# Interface mutations in a minibinder against an Oceanicoccus GST N-terminal domain-containing protein

## The starting design

The starting design was a helical minibinder of 91 residues, modelled against a GST N-terminal domain-containing protein from Oceanicoccus. It had no reliably predicted position on that target. All structures and binding effects described here were computed, and none was measured in a laboratory.

Target sequence: MNKKAKNFIPLILFIAVFLLLQNWWRVDLVLNPISTESINEEAVVMYSTNWCPYCRKARLFFRQANIPYTEYDVEKSARAYEEYQRISGRGVPVIVIGDKVVQGFDKQAIRRALADNNP

Starting binder sequence: SKGEFKKILEELFKRYLEMGLSEEQAFEHTLHQAMLEIMKLMIKKVILEEEGKLSKKERKELKEEIKIRIEELIEFTEDYIKYRREKKKKQ

In silico complex, binder last:
Amino acid sequence: MNKKAKNFIPLILFIAVFLLLQNWWRVDLVLNPISTESINEEAVVMYSTNWCPYCRKARLFFRQANIPYTEYDVEKSARAYEEYQRISGRGVPVIVIGDKVVQGFDKQAIRRALADNNP
Amino acid sequence: SKGEFKKILEELFKRYLEMGLSEEQAFEHTLHQAMLEIMKLMIKKVILEEEGKLSKKERKELKEEIKIRIEELIEFTEDYIKYRREKKKKQ
């Protein structure tokens, strides 16, 4: 009843904590909204690949935060790869906001770069 | 065994840094992978228990391994938090 349900309780609690930690950024966006009034699609550029897990997290973050962005796949565009190399990109994603280059998906660095490039 | 999982987490963290991830993202990714590995063990334990395929000795060993990995993940997290606090003091 009962015994089988009790065996699952530690697993269910662990999954709940995992999901909370993975989605904490959504709660943070509700509590600390990002101003997007002065941001256009050309202000934020992401260099990515199709199968990169952190690129997927970045796309979700930008969508939920209503941050417009332009994405270039560095495996499918030679021009994008050349620009990626010019900005000393290492790994994916690499996110460019104005003159700031954020290596990897770093939410606080993104927030800081957006604040610094507010006109 | 004791300290082995934590060493794996420290190596994984370093590897993510070498790939170009920020310290925050390297930590988050390491934590994610660690929790997935612990979850796999917990699922394995539940499945084998439901199928009756887990001896008394094996059940005890699996329970202990899960406990050790959780404790070492907590230690790794505490080390990272301490590192970030010390880094802020130097700025």

Each mutant was made from, and compared with, the best design up to that point, called the reference. Mutations always refer to the binder, and residues of the target are identified as such.

## Helix 2 and the flanking segments

The first mutant, M35V+E50L, shortened a methionine and replaced an acid with a hydrophobic residue, both in helix 2. With the starting design unplaced, neither old residue had known partners. The pair was predicted to destabilize the complex. The mutant had no dependable placement either, so contacts could not explain the loss.

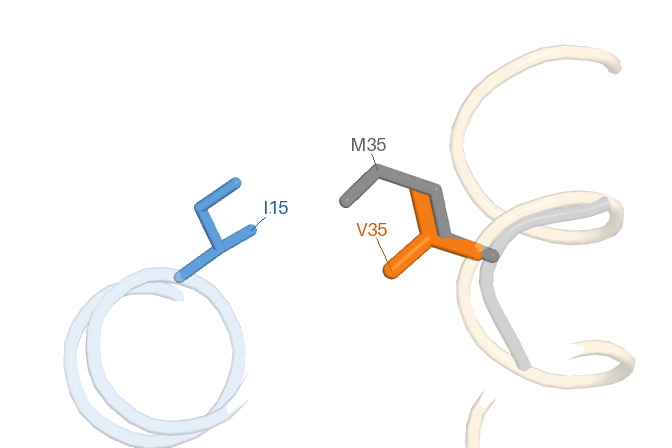
M35V near target I15, with the old binder laid onto the new pose; in the close-ups, old side chains are gray, new ones orange and target residues blue. The close-ups each come from a single predicted structure, whose polar contacts are dashed; the text counts only contacts that most of the models share.

L21M+E50D made conservative exchanges at two residues without assigned contacts, one in the loop before helix 2 and one in the helix. It was predicted to be harmless. Both positions kept their chemical character, and the binding mode remained uncertain.

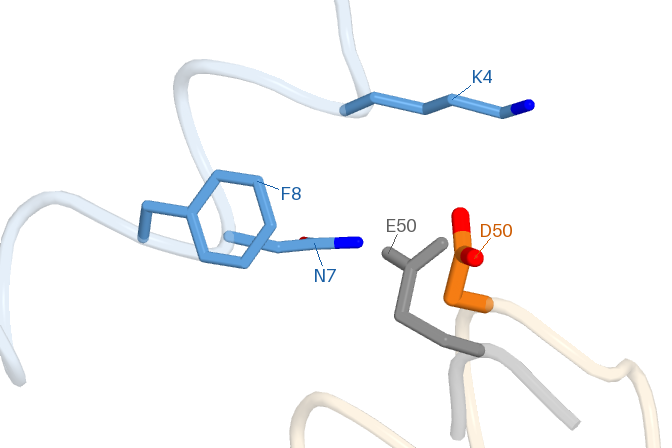
E50D with target K4, N7 and F8.

L31F+E50L enlarged a leucine in helix 2 and again removed the acid at position 50; neither had defined contacts. The prediction was a harmful effect, still without a credible pose. Both losing mutants so far contained E50L, whereas the one with E50D was neutral. This hinted at a preference for an acid there, although neither mutation was tested alone.

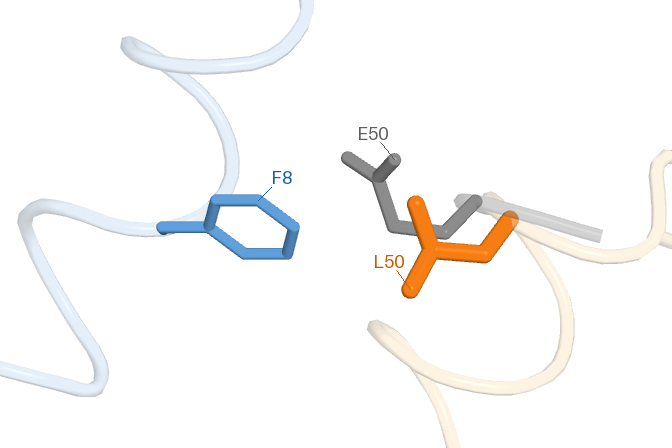
E50L beside target F8, with the old binder laid onto the new pose.

L21F+I70R put an aromatic ring in the loop and a positive charge in helix 3, replacing aliphatic residues whose partners were unknown. The complex was predicted to be destabilized. Arginine may have been a poor fit in a hydrophobic setting, but no reliable contacts were available to support that idea.

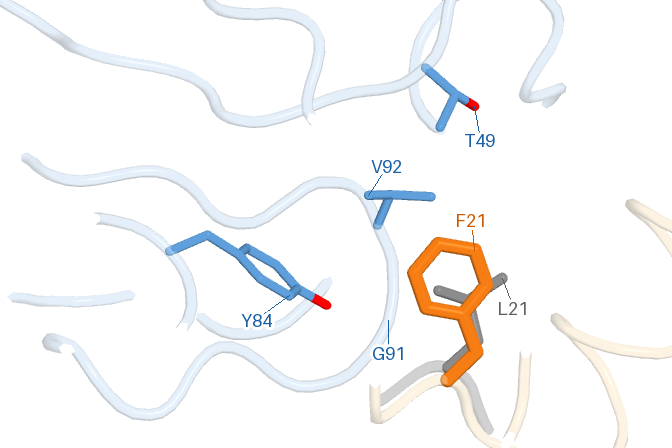
L21F with target T49, Y84, G91 and V92, the old binder laid onto the new pose.

E18A+E28D removed an acid from helix 1 and shortened another in helix 2, again with no established contacts. Predicted stability was essentially unchanged, and the binder's position stayed unresolved.

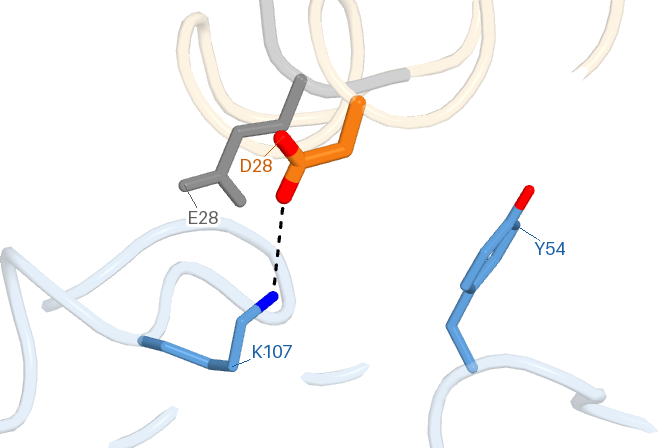
E28D with target Y54 and K107.

L36V+E49T introduced two β-branched residues into helix 2, in place of side chains with no known partners. This mutant was predicted to be harmless and gave no clearer placement. The starting design remained the reference.

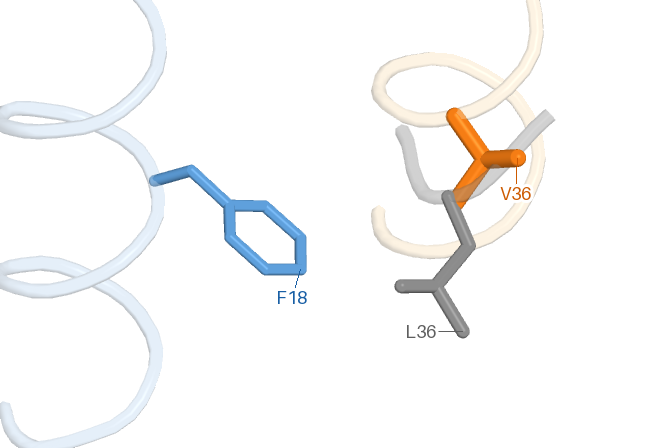
L36V beside target F18.

## The central face of helix 2

H29Y exchanged a histidine without assigned contacts for a larger aromatic residue. This single mutation was predicted to stabilize the complex and was carried forward. The binder now adopted a well-defined pose, with Y29 resting against target Y54 and later turns of helix 2 lying along the hydrophobic helix that carries target F14 and F18. The larger ring probably offered target Y54 a better packing surface and so helped to fix the orientation of the binder.

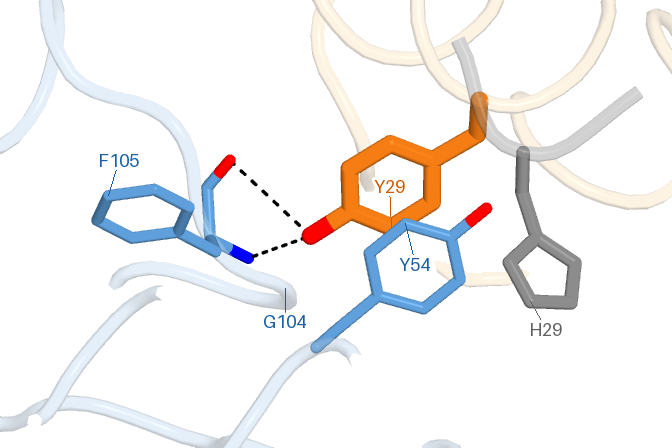
H29Y with target Y54, G104 and F105.

In E24S+M35V, the glutamate had only grazed target Q108, while the methionine had nestled among target F14, V17, F18 and L21. The predicted effect was severely harmful. The binder no longer settled in a definite position. Valine is too short to reach as far as methionine and is less suited to a helix, so lost packing was a plausible cause, though E24S may have contributed.

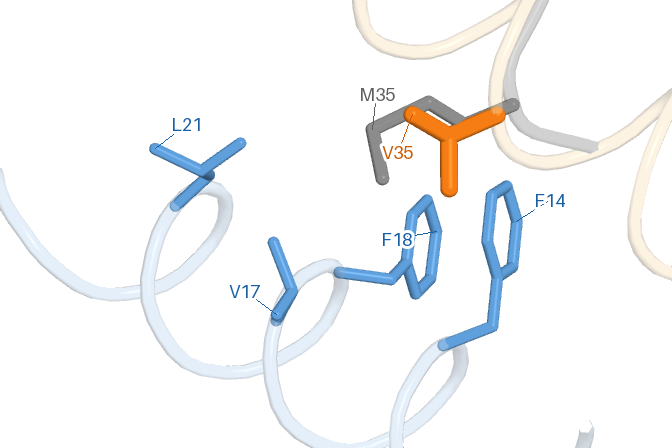
M35V with target F14, V17, F18 and L21, the mutant laid onto the earlier design's pose.

L36F+I38E altered a leucine that lay against target F18 and an isoleucine that lay against target F14. Together they were predicted to destabilize the complex greatly, and the pose became unreliable. A carboxylate beside a phenylalanine would give up water without gaining a polar partner, and the added ring at position 36 may have crowded the interface. The two effects could not be separated.

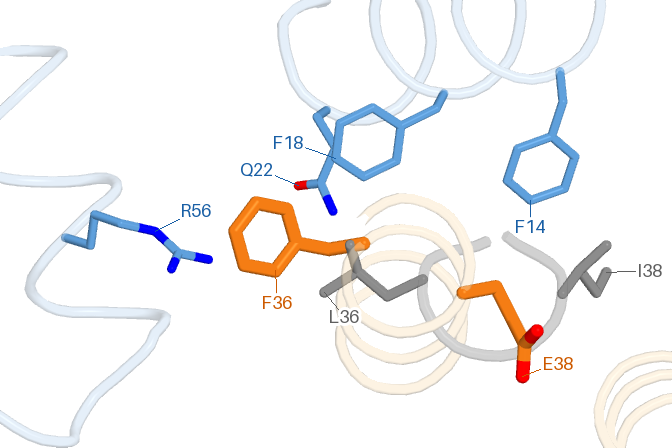
L36F+I38E with target F14, F18, Q22 and R56.

L21Y+H32D changed a loop leucine that brushed target Q103 and G104 and a histidine that leaned on target F18. The pair was predicted to be helpful and joined H29Y in the reference. D32 formed hydrogen bonds with target Q22 and Y54 and a salt bridge with target K57. Y21 made only glancing contact with target G91 and V92, and binder M35 lost its contact with target V17. The aspartate seemed the likelier source of the gain, since it matched the polar, positively charged border of the hydrophobic patch, but it was never tested alone.

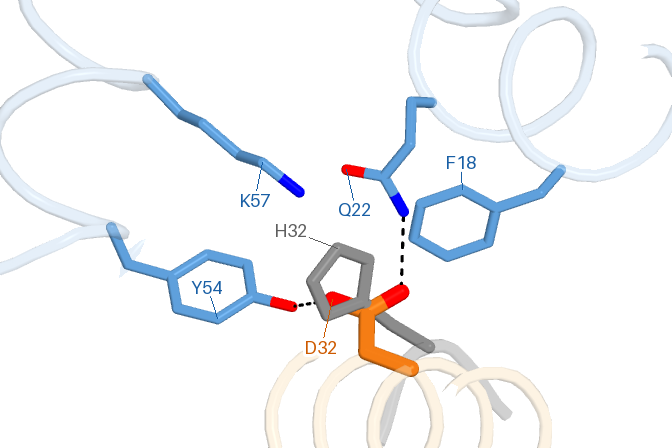
H32D with target F18, Q22, Y54 and K57.

## The two ends of helix 2

E24G+M42V replaced a glutamate close to the like charge of target D106 and a methionine in contact with target P10, L11 and F14. A large destabilization was predicted. No trustworthy pose remained. Any relief of charge repulsion was apparently outweighed, perhaps because valine could not span the three hydrophobic residues or because glycine loosened the start of the helix.

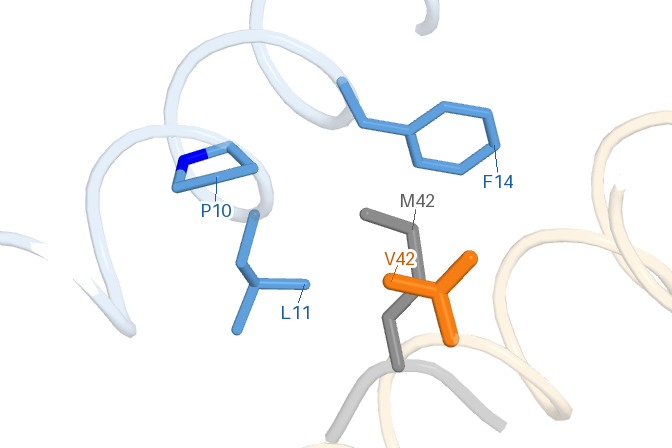
M42V with target P10, L11 and F14.

V46T gave a hydroxyl group to a residue that sat against target F8. The exchange was predicted to be harmless and was not retained. Threonine kept that contact and also reached target L11. Its close resemblance to valine in shape probably mattered more here than its polarity.

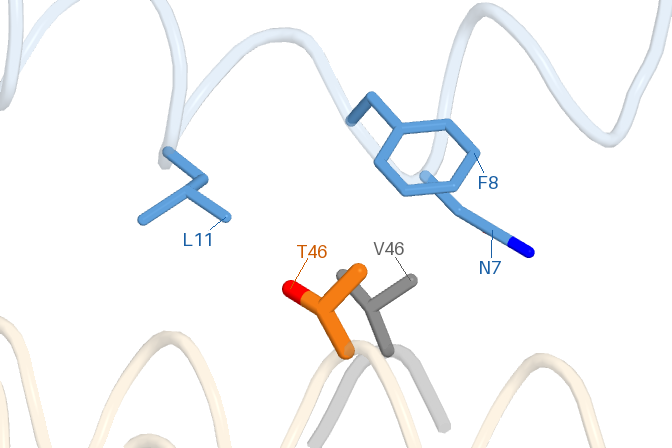
V46T with target N7, F8 and L11.

G20E+Y29W added a side chain to a loop glycine that skimmed target R90 and Q103, and enlarged the ring resting on target Y54. The prediction showed no appreciable change, so the reference stood. E20 lay against target R90 and formed a salt bridge with it, and W29 kept the packing on target Y54 while adding a hydrogen bond to it. Binder Q25, however, no longer packed against target F105. Gains and losses may have cancelled, and an exposed salt bridge is often worth little.

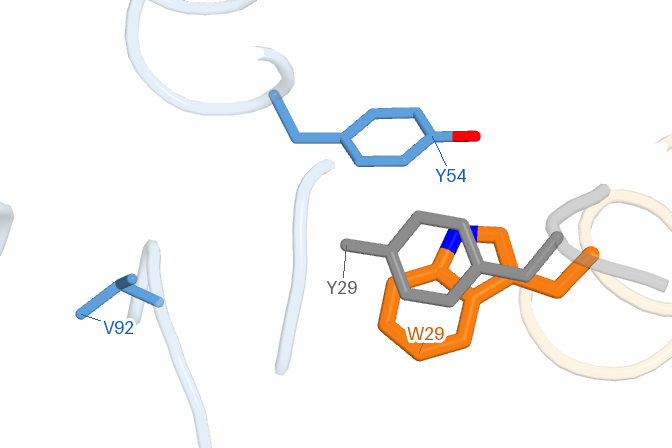
Y29W with target Y54 and V92.

Y29L+M35W removed the aromatic partner of target Y54 and put a bulky ring in place of the methionine that met target F14, F18 and L21. This combination was predicted to be very harmful. The model could no longer place the binder with confidence. Leucine lacks the broad, flat face shared by tyrosine and tryptophan, and a rigid indole may not have fitted the space used by the flexible methionine. Either change could have been responsible.

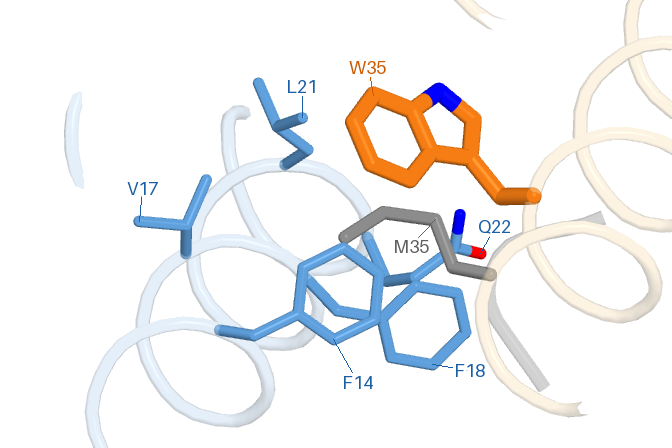
M35W with target F14, V17, F18, L21 and Q22.

E24D+Q25T shortened two neighbours at the start of helix 2. E24 had been near the negative charge of target D106, while Q25 had packed against target F105 and hydrogen-bonded to its backbone. The mutant was predicted to stabilize the complex substantially and became the reference. D24 had no persistent contact with the target, and T25 both touched target D106 and formed a hydrogen bond with it. The pair thus appeared to trade a repulsion for a favorable interaction at the same aspartate, although the share of each mutation was unknown.

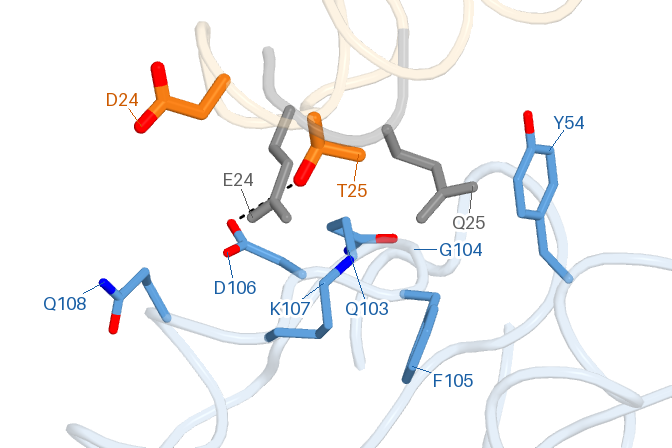
E24D+Q25T with target Y54 and the stretch from Q103 to Q108.

Y29H+E49D restored the original histidine and shortened a glutamate that lay just within reach of target N7. In this reference, Y29 packed against target Y54 and also hydrogen-bonded to the backbone of target F105. The outcome was a strong predicted destabilization. H29 still met target Y54 but lacked the backbone hydrogen bond, while D49 remained marginal to target N7. The smaller ring was the probable cause, in agreement with the earlier gain from H29Y alone.

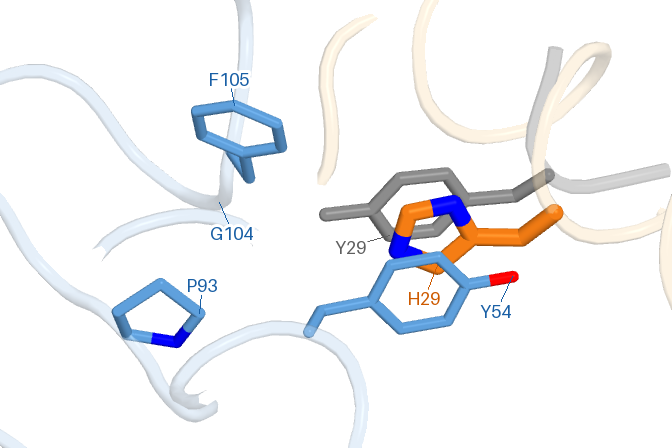
Y29H with target Y54, P93, G104 and F105.

V46I+E49D enlarged the valine on target F8 and shortened the same glutamate near target N7. It was predicted to be harmless and was not kept. I46 touched target F8 and L11, as threonine had, and D49 again made only slight contact with target N7. The tolerance of E49D here strengthened the case that Y29H had caused the preceding loss.

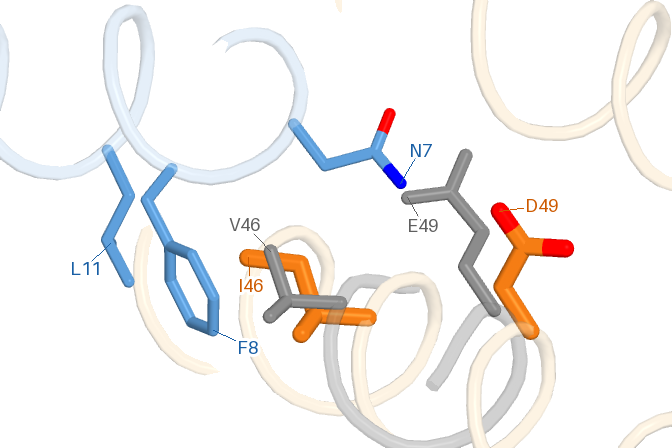
V46I+E49D with target N7, F8 and L11.

## The final complex

The best design carried L21Y+E24D+Q25T+H29Y+H32D. It was predicted to form a far more stable complex than the starting design, and its interface was modelled with confidence.

Final binder sequence: SKGEFKKILEELFKRYLEMGYSEDTAFEYTLDQAMLEIMKLMIKKVILEEEGKLSKKERKELKEEIKIRIEELIEFTEDYIKYRREKKKKQ

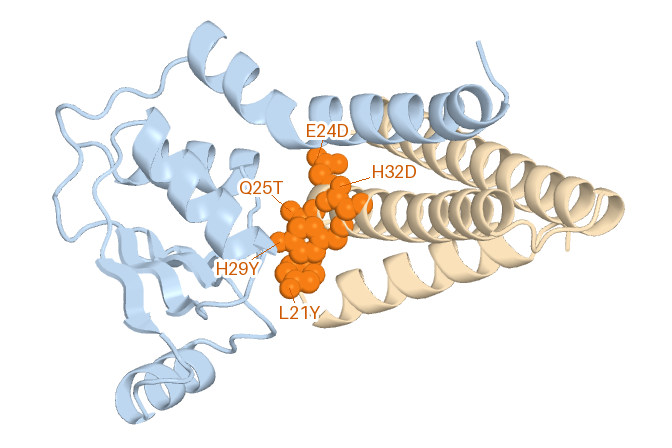
The whole final complex, with the target in pale blue, the binder in pale orange and the side chains that differ from the start as orange spheres.

## What the target wants from a binder

The predictions favored a helix with a long hydrophobic face laid against the target's N-terminal helix. Binder M35, L36, I38, M39, M42 and I43, assisted by I70 from helix 3, covered target P10, L11, F14, I15, F18 and L21. At the far end, binder V46 and E50 met target F8, and E50 also touched target K4. Flexible methionines appeared well suited to positions 35 and 42, whereas position 46 tolerated valine, threonine or isoleucine.

Beside this face, the predictions favored a large aromatic residue with a hydrogen-bonding group at position 29, against target Y54. They also favored an acid at position 32 for target Q22, Y54 and K57, and a small hydroxyl-bearing residue at position 25 for target D106, with a short acid next to it at position 24. Of these, only position 29 was tested alone. Binder S22 added another hydrogen bond to target D106, and E28 formed a salt bridge with target K107. Binder M19 and Y21 completed the rim, against target R90 and target Q103 and G104, respectively.

The substitutions to avoid, judged mostly from paired mutations, were histidine or leucine at position 29, valine at 35 or 42, tryptophan at 35, a charge at 38 or 70, and leucine at 50. A long acidic side chain close to target D106 also appeared unfavorable, though mutants with serine or glycine at position 24 fared poorly too. Extra contacts at the margins, such as those to target R90 or L11, brought no net predicted gain.